# Designing a minibinder against a putative CheA histidine kinase

A histidine lies at the heart of this helical site, with glutamates to one side and hydrophobic side chains close by. It belongs to our target, a putative bacterial CheA signal transduction histidine kinase, of which the sequence may cover just one domain.

Target sequence: MGARSDLDSTFDYEIVDEFLEHYSMMVDSMDIMIIDLSKPNMYEQSIDELFRVFHNIKSASSYLKISQMAKLAAFVEDALENIRTNHSSANEETINWLLEISDMFNAWKNDLTLDKELSRIKFSLLKLPDLENN

Starting binder, 66 residues: SKLSEEEVLKALFPAGASMFIMYGVKKAFGKGASKEEIEEAIREAAKKHNISDEELNDALKTLRSL

Structure prediction before any mutation:
């Protein structure tokens, strides 16, 4: 049984539809926000936007009991909080890691859209980039 | 003049509103809510889902600017 069907069997269709719409919009905006971290005039706005995105994904996926998604979103949220409080820019390694994170959330968007089982988290994503070099 | 659901949702999303606020707003519009009743729906969603005061205030400021 696919991930969308599992959600529909457990939760009201209206809240599942809202989740998928909201999630898709956030995921579709993600790469632009990530690239904007490399731009000095966009960094502060973009890091705050990304923090809010992963916070919202964590909250929504926790509510719907999508535990792998909630755990990864929380992991990324914690990394972004560290970057936001300790740095005024994001280095290339961090940008590349976030783009791979975006690929994972995009894969889950496709899984949900096609009613497939959720893809496994790529293990390399659980290794934080070196945040200190820049 | 009268607020449309589309205008409110298009303003709330870039303001960082969670799906809980967005869903509460959609339900209020489905009941024909006034602007004041939409504000109440945002407050109720924030309380139910423990949304921070900062998030709540951002959402309310966004609605009031329309």
């Amino acid at each position: 049984m696919g991930a969308r069907s599992d959600l529909d069997s457990t939760f009201d269709y209206e809240i599942v539809d809202e989740f998928l719409e909201h999630y898709s919009m956030m995921v579709d905006s993600m790469d632009i926000m990530i690239i904007d971290l490399s731009k000095p005039n966009m960094y502060e706005q973009s890091i705050d936007e990304l923090f809010r995105v992963f916070h919202n994904i964590k909250s929504a996926s926790s509510y719907l009991k999508i535990s792998q998604m909630a755990k990864l979103a929380a992991f990324v949220e914690d990394a972004l909080e560290n970057i936001r409080t300790n740095h005024s820019s994001a280095n290339e390694e961090t940008i590349n890691w976030l783009l791979e994170i975006s690929d994972m959330f995009n894969a889950w968007k496709n899984d949900l859209t096609l009613d497939k089982e959720l893809s496994r988290i790529k293990f390399s994503l659980l290794k934080l980039p070196d945040l200190e070099n820049n | 003049s009268k607020l449309s659901e589309e205008e409110v949702l298009k303003a709330l999303f870039p303001a960082g509103a969670s799906m809980f606020i967005m869903y509460g707003v959609k339900k209020a519009f489905g009941k024909g809510a006034s602007k004041e009743e939409i504000e109440e729906a945002i407050r109720e969603a924030a309380k139910k889902h423990n949304i921070s005061d900062e998030e709540l205030n951002d959402a309310l400021k966004t609605l009031r600017s329309l």

All structures and outcomes here are computed rather than measured, so real binding may differ.

That histidine is the target's H22, and the binder's F13 and M19 both rest against it. The binder's second helix faces target glutamates E14, E18 and E21, while the loop before that helix reaches target N56. Each design makes one replacement in the incumbent, the best binder so far, and is judged against it.

## The loop and its flanking helices

What is the binding outcome of G16Y, in the binder's loop?

Prediction: a large reduction. The glycine's backbone hydrogen-bonds to target N56, whereas the tyrosine design cannot be placed on the target with confidence. Glycine allows close approaches and unusual backbone angles, and this loop may need either.

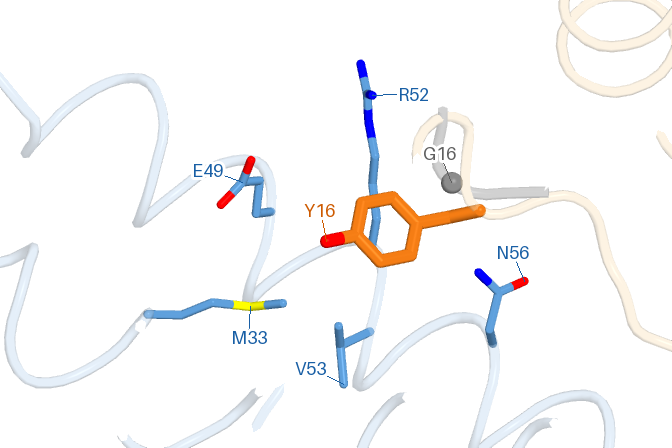
G16Y near target R52, V53 and N56, with the old side chain gray, the new one orange and target residues blue. Here and below, any dashes link polar atoms that lie close in one sampled model; only those that persist from model to model count as bonds in the text.

Can you estimate whether A15L, at the end of the first helix, improves, impairs or maintains binding?

Prediction: likely impairs. The alanine only grazes target R52, and with leucine no reliable binding arrangement emerges. Extra bulk might disturb the turn into the loop, but so faint a contact explains little.

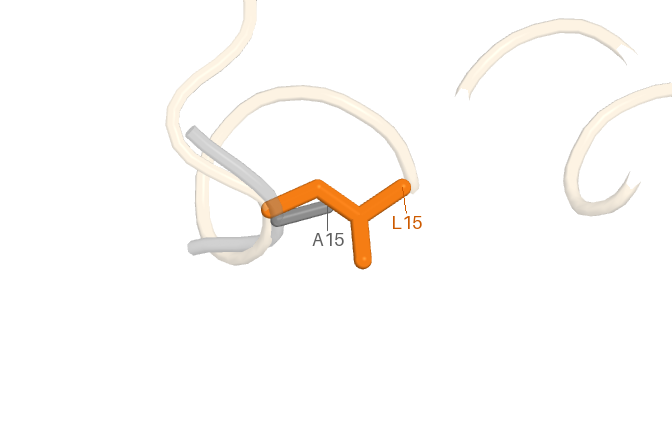
A15L, with no target residue near enough to draw.

How would you rate Y23W, in the second helix: helps, hurts or neutral?

Prediction: hurts badly. The tyrosine lies against target E14, I15 and E18 and hydrogen-bonds to E14. Tryptophan leaves the binder's position uncertain, perhaps because its double ring is too large for this spot.

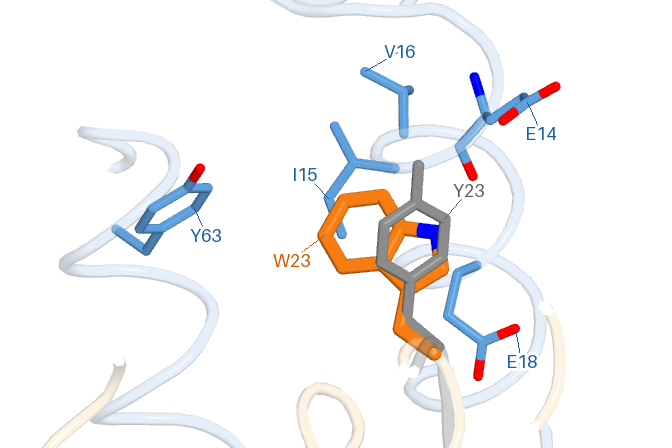
Y23W laid onto the earlier pose, beside target E14, I15 and E18.

What happens to binding with A17E, in the loop?

Prediction: a large reduction. The alanine's backbone hydrogen-bonds to target H22, while the glutamate design finds no convincing fit. A longer, charged side chain may be hard to accommodate where the backbone comes so close.

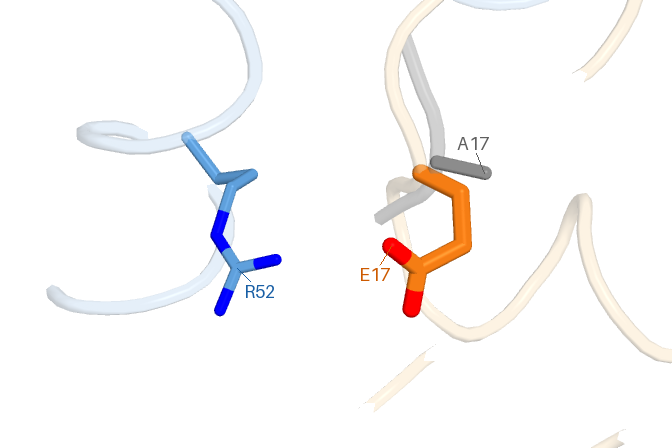
A17E overlaid on the earlier pose, near target R52.

## The fourth and second helices

Would you expect E55S, in the fourth helix, to improve, impair or maintain binding?

Prediction: likely impairs, severely. The glutamate leans on target R52, and with serine the complex becomes uncertain. Losing a negative charge beside that arginine could matter, as could serine's weaker preference for helices.

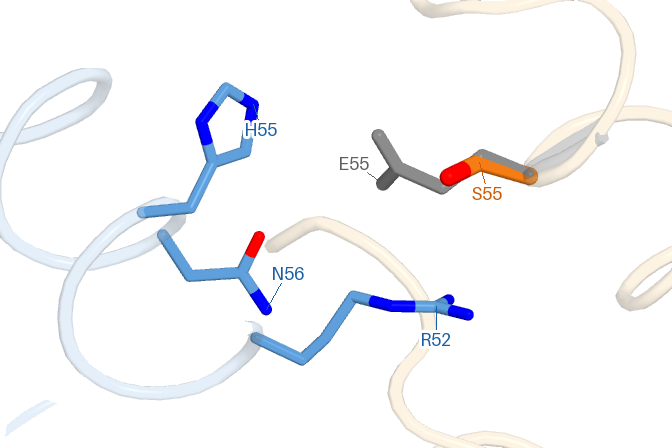
E55S laid onto the earlier pose, with target R52, H55 and N56.

Does F20W, early in the second helix, help, hurt or make no difference?

Prediction: hurts. The phenylalanine nestles against target S59, A60 and Y63, but the tryptophan design has no dependable placement. Being aromatic is apparently not enough, and the larger ring may fit this patch poorly.

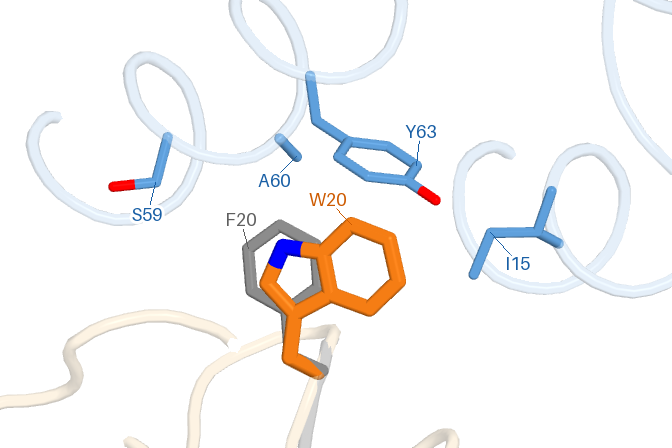
F20W overlaid on the earlier pose, among target I15, S59, A60 and Y63.

What is the binding outcome of M22R, also in the second helix?

Prediction: a large improvement. The methionine merely brushes target E18 and H22. Arginine settles against both and forms a salt bridge with E18, although binder Y23 loses its hydrogen bond to target E14. A long side chain with a positive tip seems well matched to this acidic edge. The M22R design becomes the incumbent.

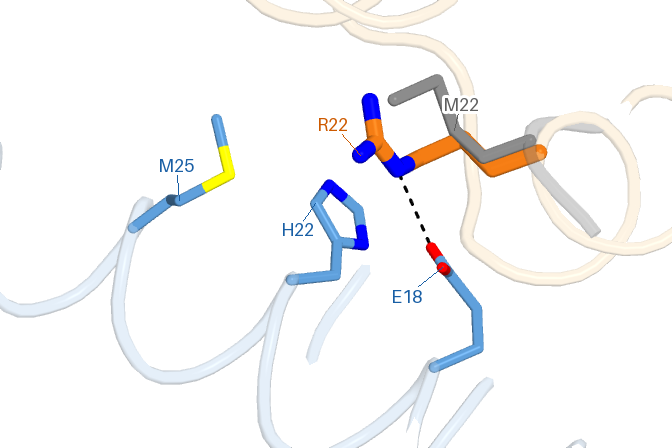
M22R beside target E18, H22 and M25.

Can you estimate whether K27R, farther along that helix, improves, impairs or maintains binding?

Prediction: likely impairs, and by a lot. The lysine has no lasting contact here. Arginine gains a salt bridge to target E14, but one between binder E54 and target R52 disappears. That trade hardly explains the size of the drop, yet it warns us against judging a design by one new contact.

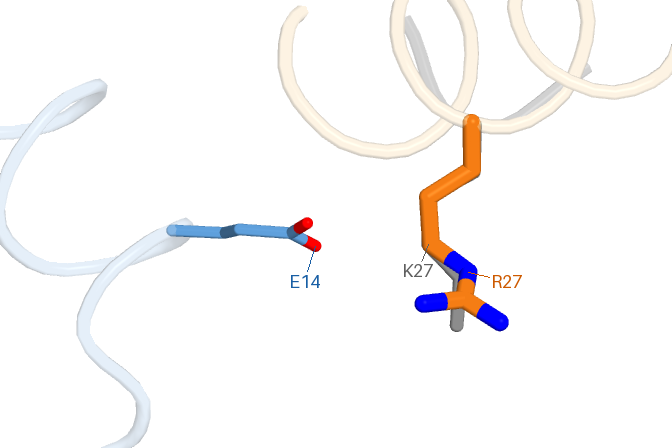
K27R beside target E14.

## The loop beside target N56

How would you rate S18N, in the loop: helps, hurts or neutral?

Prediction: hurts greatly. The serine just skims target H22 and N56, and with asparagine the binder has no clear position. Such light contacts offer no explanation, though serine may help shape the entry into the second helix.

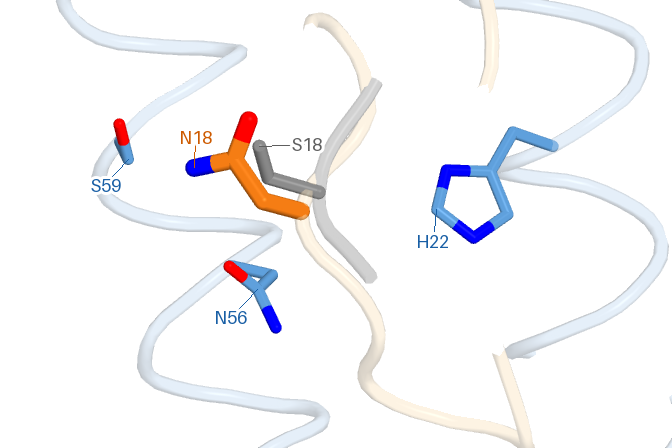
S18N near target H22, N56 and S59.

What happens to binding with G16A, in the same loop?

Prediction: a large reduction. Glycine's backbone hydrogen bond to target N56 again gives way to an uncertain complex. Since both a methyl group and a tyrosine ring are costly, the position probably needs glycine's backbone freedom or its lack of a side chain.

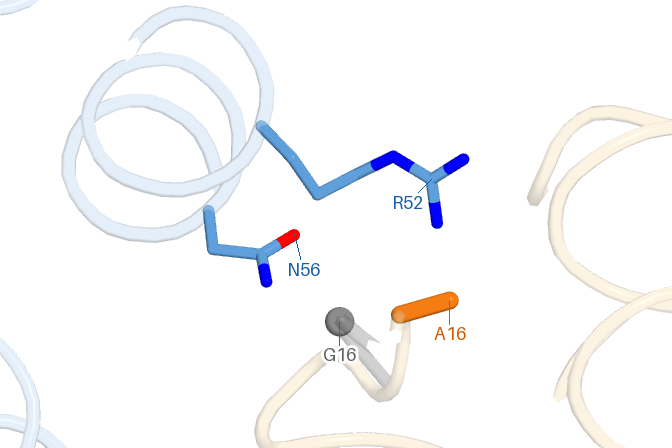
G16A laid onto the earlier pose, near target R52 and N56.

## The first and second helices

Would you expect R22F, in the second helix, to improve, impair or maintain binding?

Prediction: likely impairs, sharply. Phenylalanine still meets target H22 but gives up arginine's packing and salt bridge with E18. Binder F20 gains contact with target A60, while binder F13 and M19 lose target H22 and L64, respectively. With methionine and phenylalanine both well behind arginine, charge looks important here.

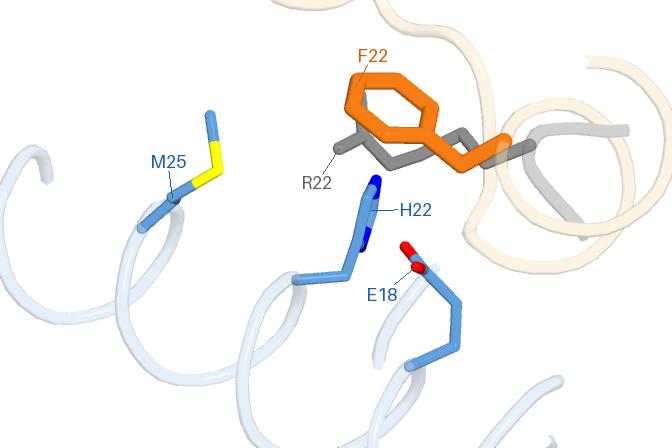
R22F beside target E18, H22 and M25.

Does F20A, in the same helix, help, hurt or make no difference?

Prediction: hurts badly. In the incumbent, the ring covers target S59 and Y63. Cutting it back to a methyl group leaves no trustworthy arrangement, presumably because alanine cannot reach across to that surface.

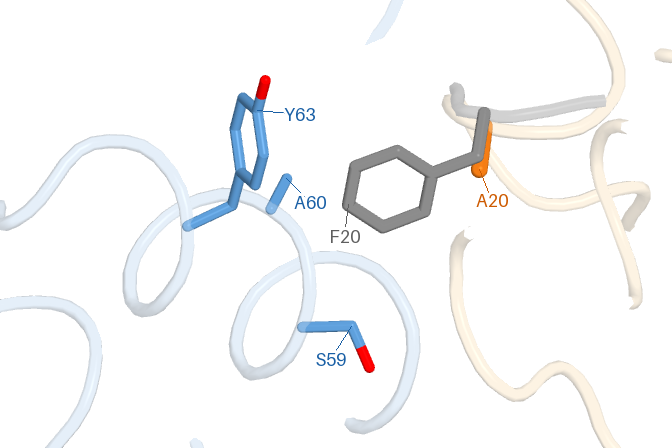
F20A overlaid on the earlier pose, with target S59, A60 and Y63.

What is the binding outcome of P14M, near the end of the first helix?

Prediction: an improvement. Neither residue keeps a steady hold on the target, but the backbone of binder M19 gains a hydrogen bond to target H22. The benefit seems indirect: removing proline's rigid ring may let the helix and loop settle differently. P14M joins M22R in the incumbent.

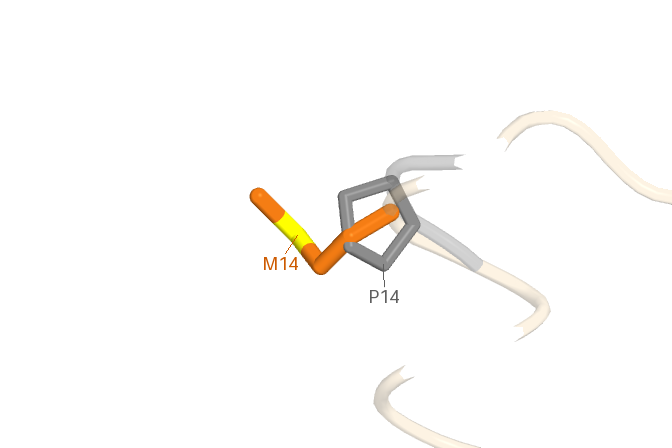
P14M, with no target residue close enough to show.

Can you estimate whether F20M, in the second helix, improves, impairs or maintains binding?

Prediction: likely impairs, severely. Phenylalanine still rests on target S59 and Y63, while the methionine design cannot be confidently positioned. Methionine is hydrophobic too, so the ring's flat, rigid shape probably counts.

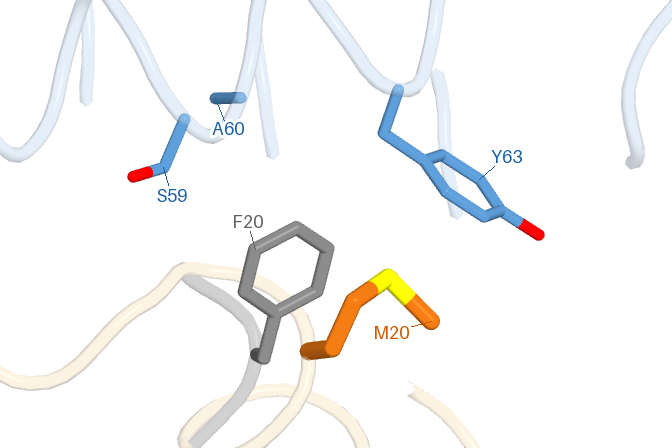
F20M near target S59, A60 and Y63.

How would you rate Y23L, one turn along: helps, hurts or neutral?

Prediction: helps. Leucine keeps tyrosine's packing against target I15 and E18 but releases E14, which now forms a salt bridge with binder K27. Binder M19 gains target E18 and loses L64, and binder F20 loses target S59. Given tryptophan's result, a compact hydrophobic residue seems to suit this spot, perhaps by leaving room for the lysine. Y23L is carried forward with M22R and P14M.

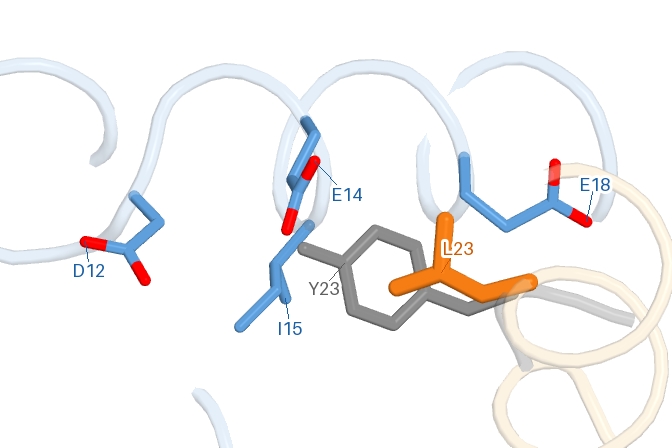
Y23L beside target D12, E14, I15 and E18.

## Where the loop meets the second helix

What happens to binding with M19Y, at the start of the second helix?

Prediction: a large reduction. The methionine is tucked among target I15, E18, F19, H22 and A60. Tyrosine yields no reliable complex, plausibly because a rigid ring with a polar tip fits poorly in this largely hydrophobic hollow.

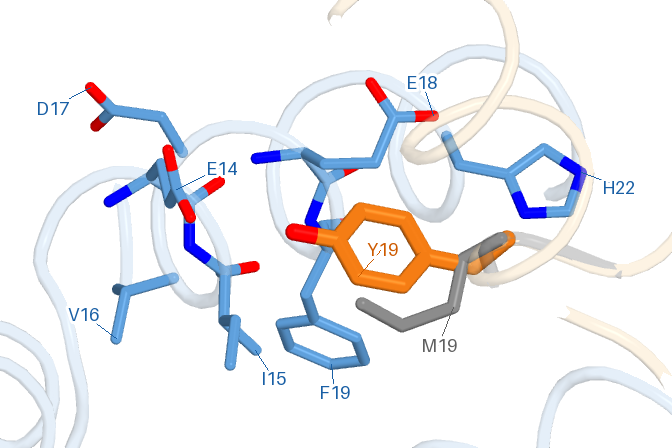
M19Y laid onto the earlier pose, among target I15, E18, F19 and H22.

Would you expect M19F to improve, impair or maintain binding?

Prediction: likely impairs. Phenylalanine keeps target E18, F19 and A60 and reaches Y63, but loses I15 and H22. Binder F20 regains target S59, while binder R22 loses a salt bridge to target E21. Both rings trail methionine, suggesting that flexibility matters, with tyrosine's hydroxyl perhaps an added burden.

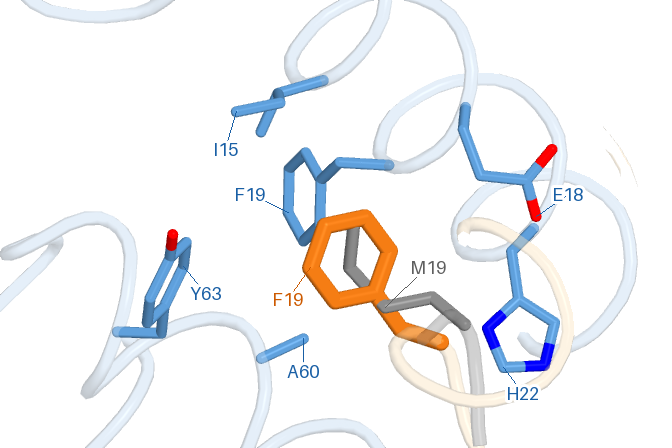
M19F among target I15, E18, F19, H22, A60 and Y63.

Does A17Y, in the loop, help, hurt or make no difference?

Prediction: hurts greatly. Either residue makes only glancing contact with target H22 and N56. Binder S18 gains a backbone hydrogen bond to target N56, but binder M19 loses target I15, E18 and H22. As may be true of glutamate, the larger side chain seems to disturb the fit around the loop.

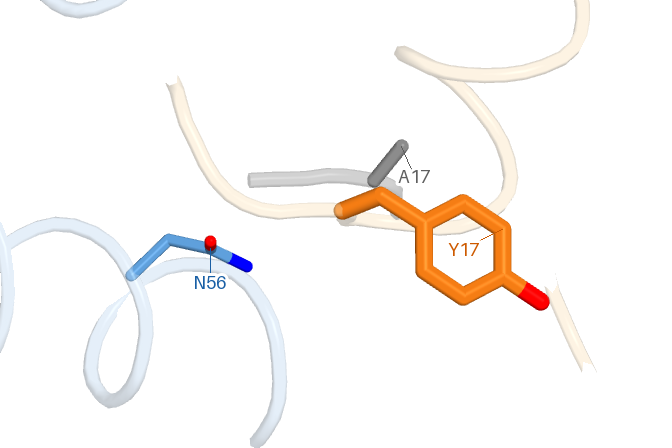
A17Y near target N56.

What is the binding outcome of F20A, now that the incumbent also carries P14M and Y23L?

Prediction: a large reduction. By now the phenylalanine packs only against target Y63, yet alanine again leaves the binder without a credible placement. A side chain with few partners can apparently still be an anchor.

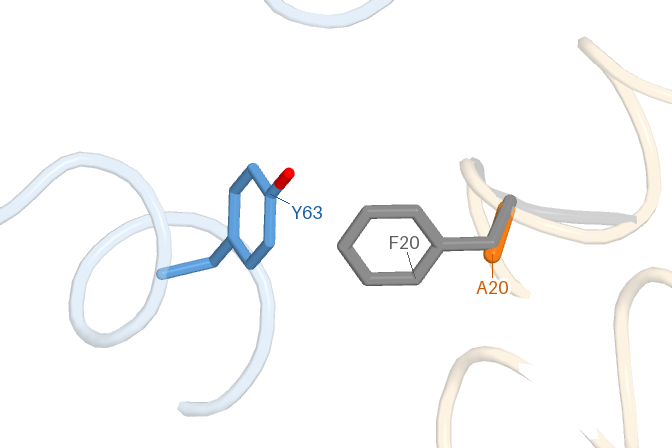
F20A overlaid on the earlier pose, beside target Y63.

## The whole interface

The best design combines P14M, M22R and Y23L. Its interface is modelled with confidence, and its predicted binding is far better than that of the starting binder.

Final sequence: SKLSEEEVLKALFMAGASMFIRLGVKKAFGKGASKEEIEEAIREAAKKHNISDEELNDALKTLRSL

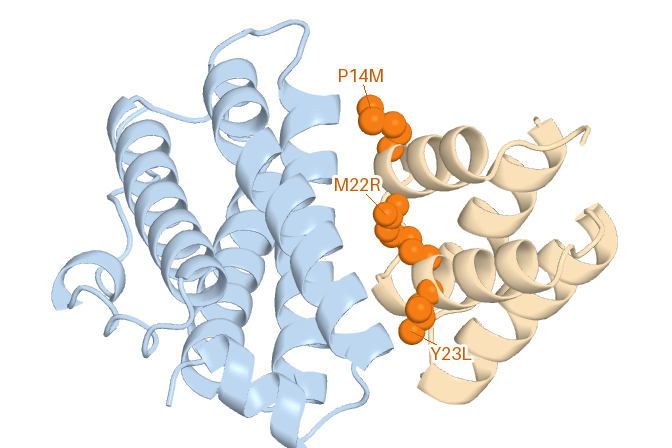
The final complex, with the target pale blue, the binder pale orange and the side chains from P14M, M22R and Y23L as orange spheres.

So what does this target want? The predictions favor a closely fitted hydrophobic center. Binder F13 covers target H22, M25 and M26, a flexible methionine at 19 fills the hollow around target F19, phenylalanine at 20 meets target Y63, and a compact leucine at 23 lies on target I15 and E18. Binder H49 also touches target Y63, though neither it nor binder F13 is tested.

Along the acidic edge, they favor positive charge: binder R22 and K26 pair with target E18 and E21, and binder K27 with target E14. In the binder's loop, they favor the small G16, A17 and S18, with glycine's backbone bonded to target N56, and methionine over proline at nearby position 14.

They argue against enlarging binder positions 15 to 18, putting an aromatic ring at 19 or 22, placing tryptophan at 23, or trading F20 for alanine, methionine or tryptophan. Even away from the center, they favor keeping the binder's glutamate at 55 over serine, and its lysine at 27 over arginine.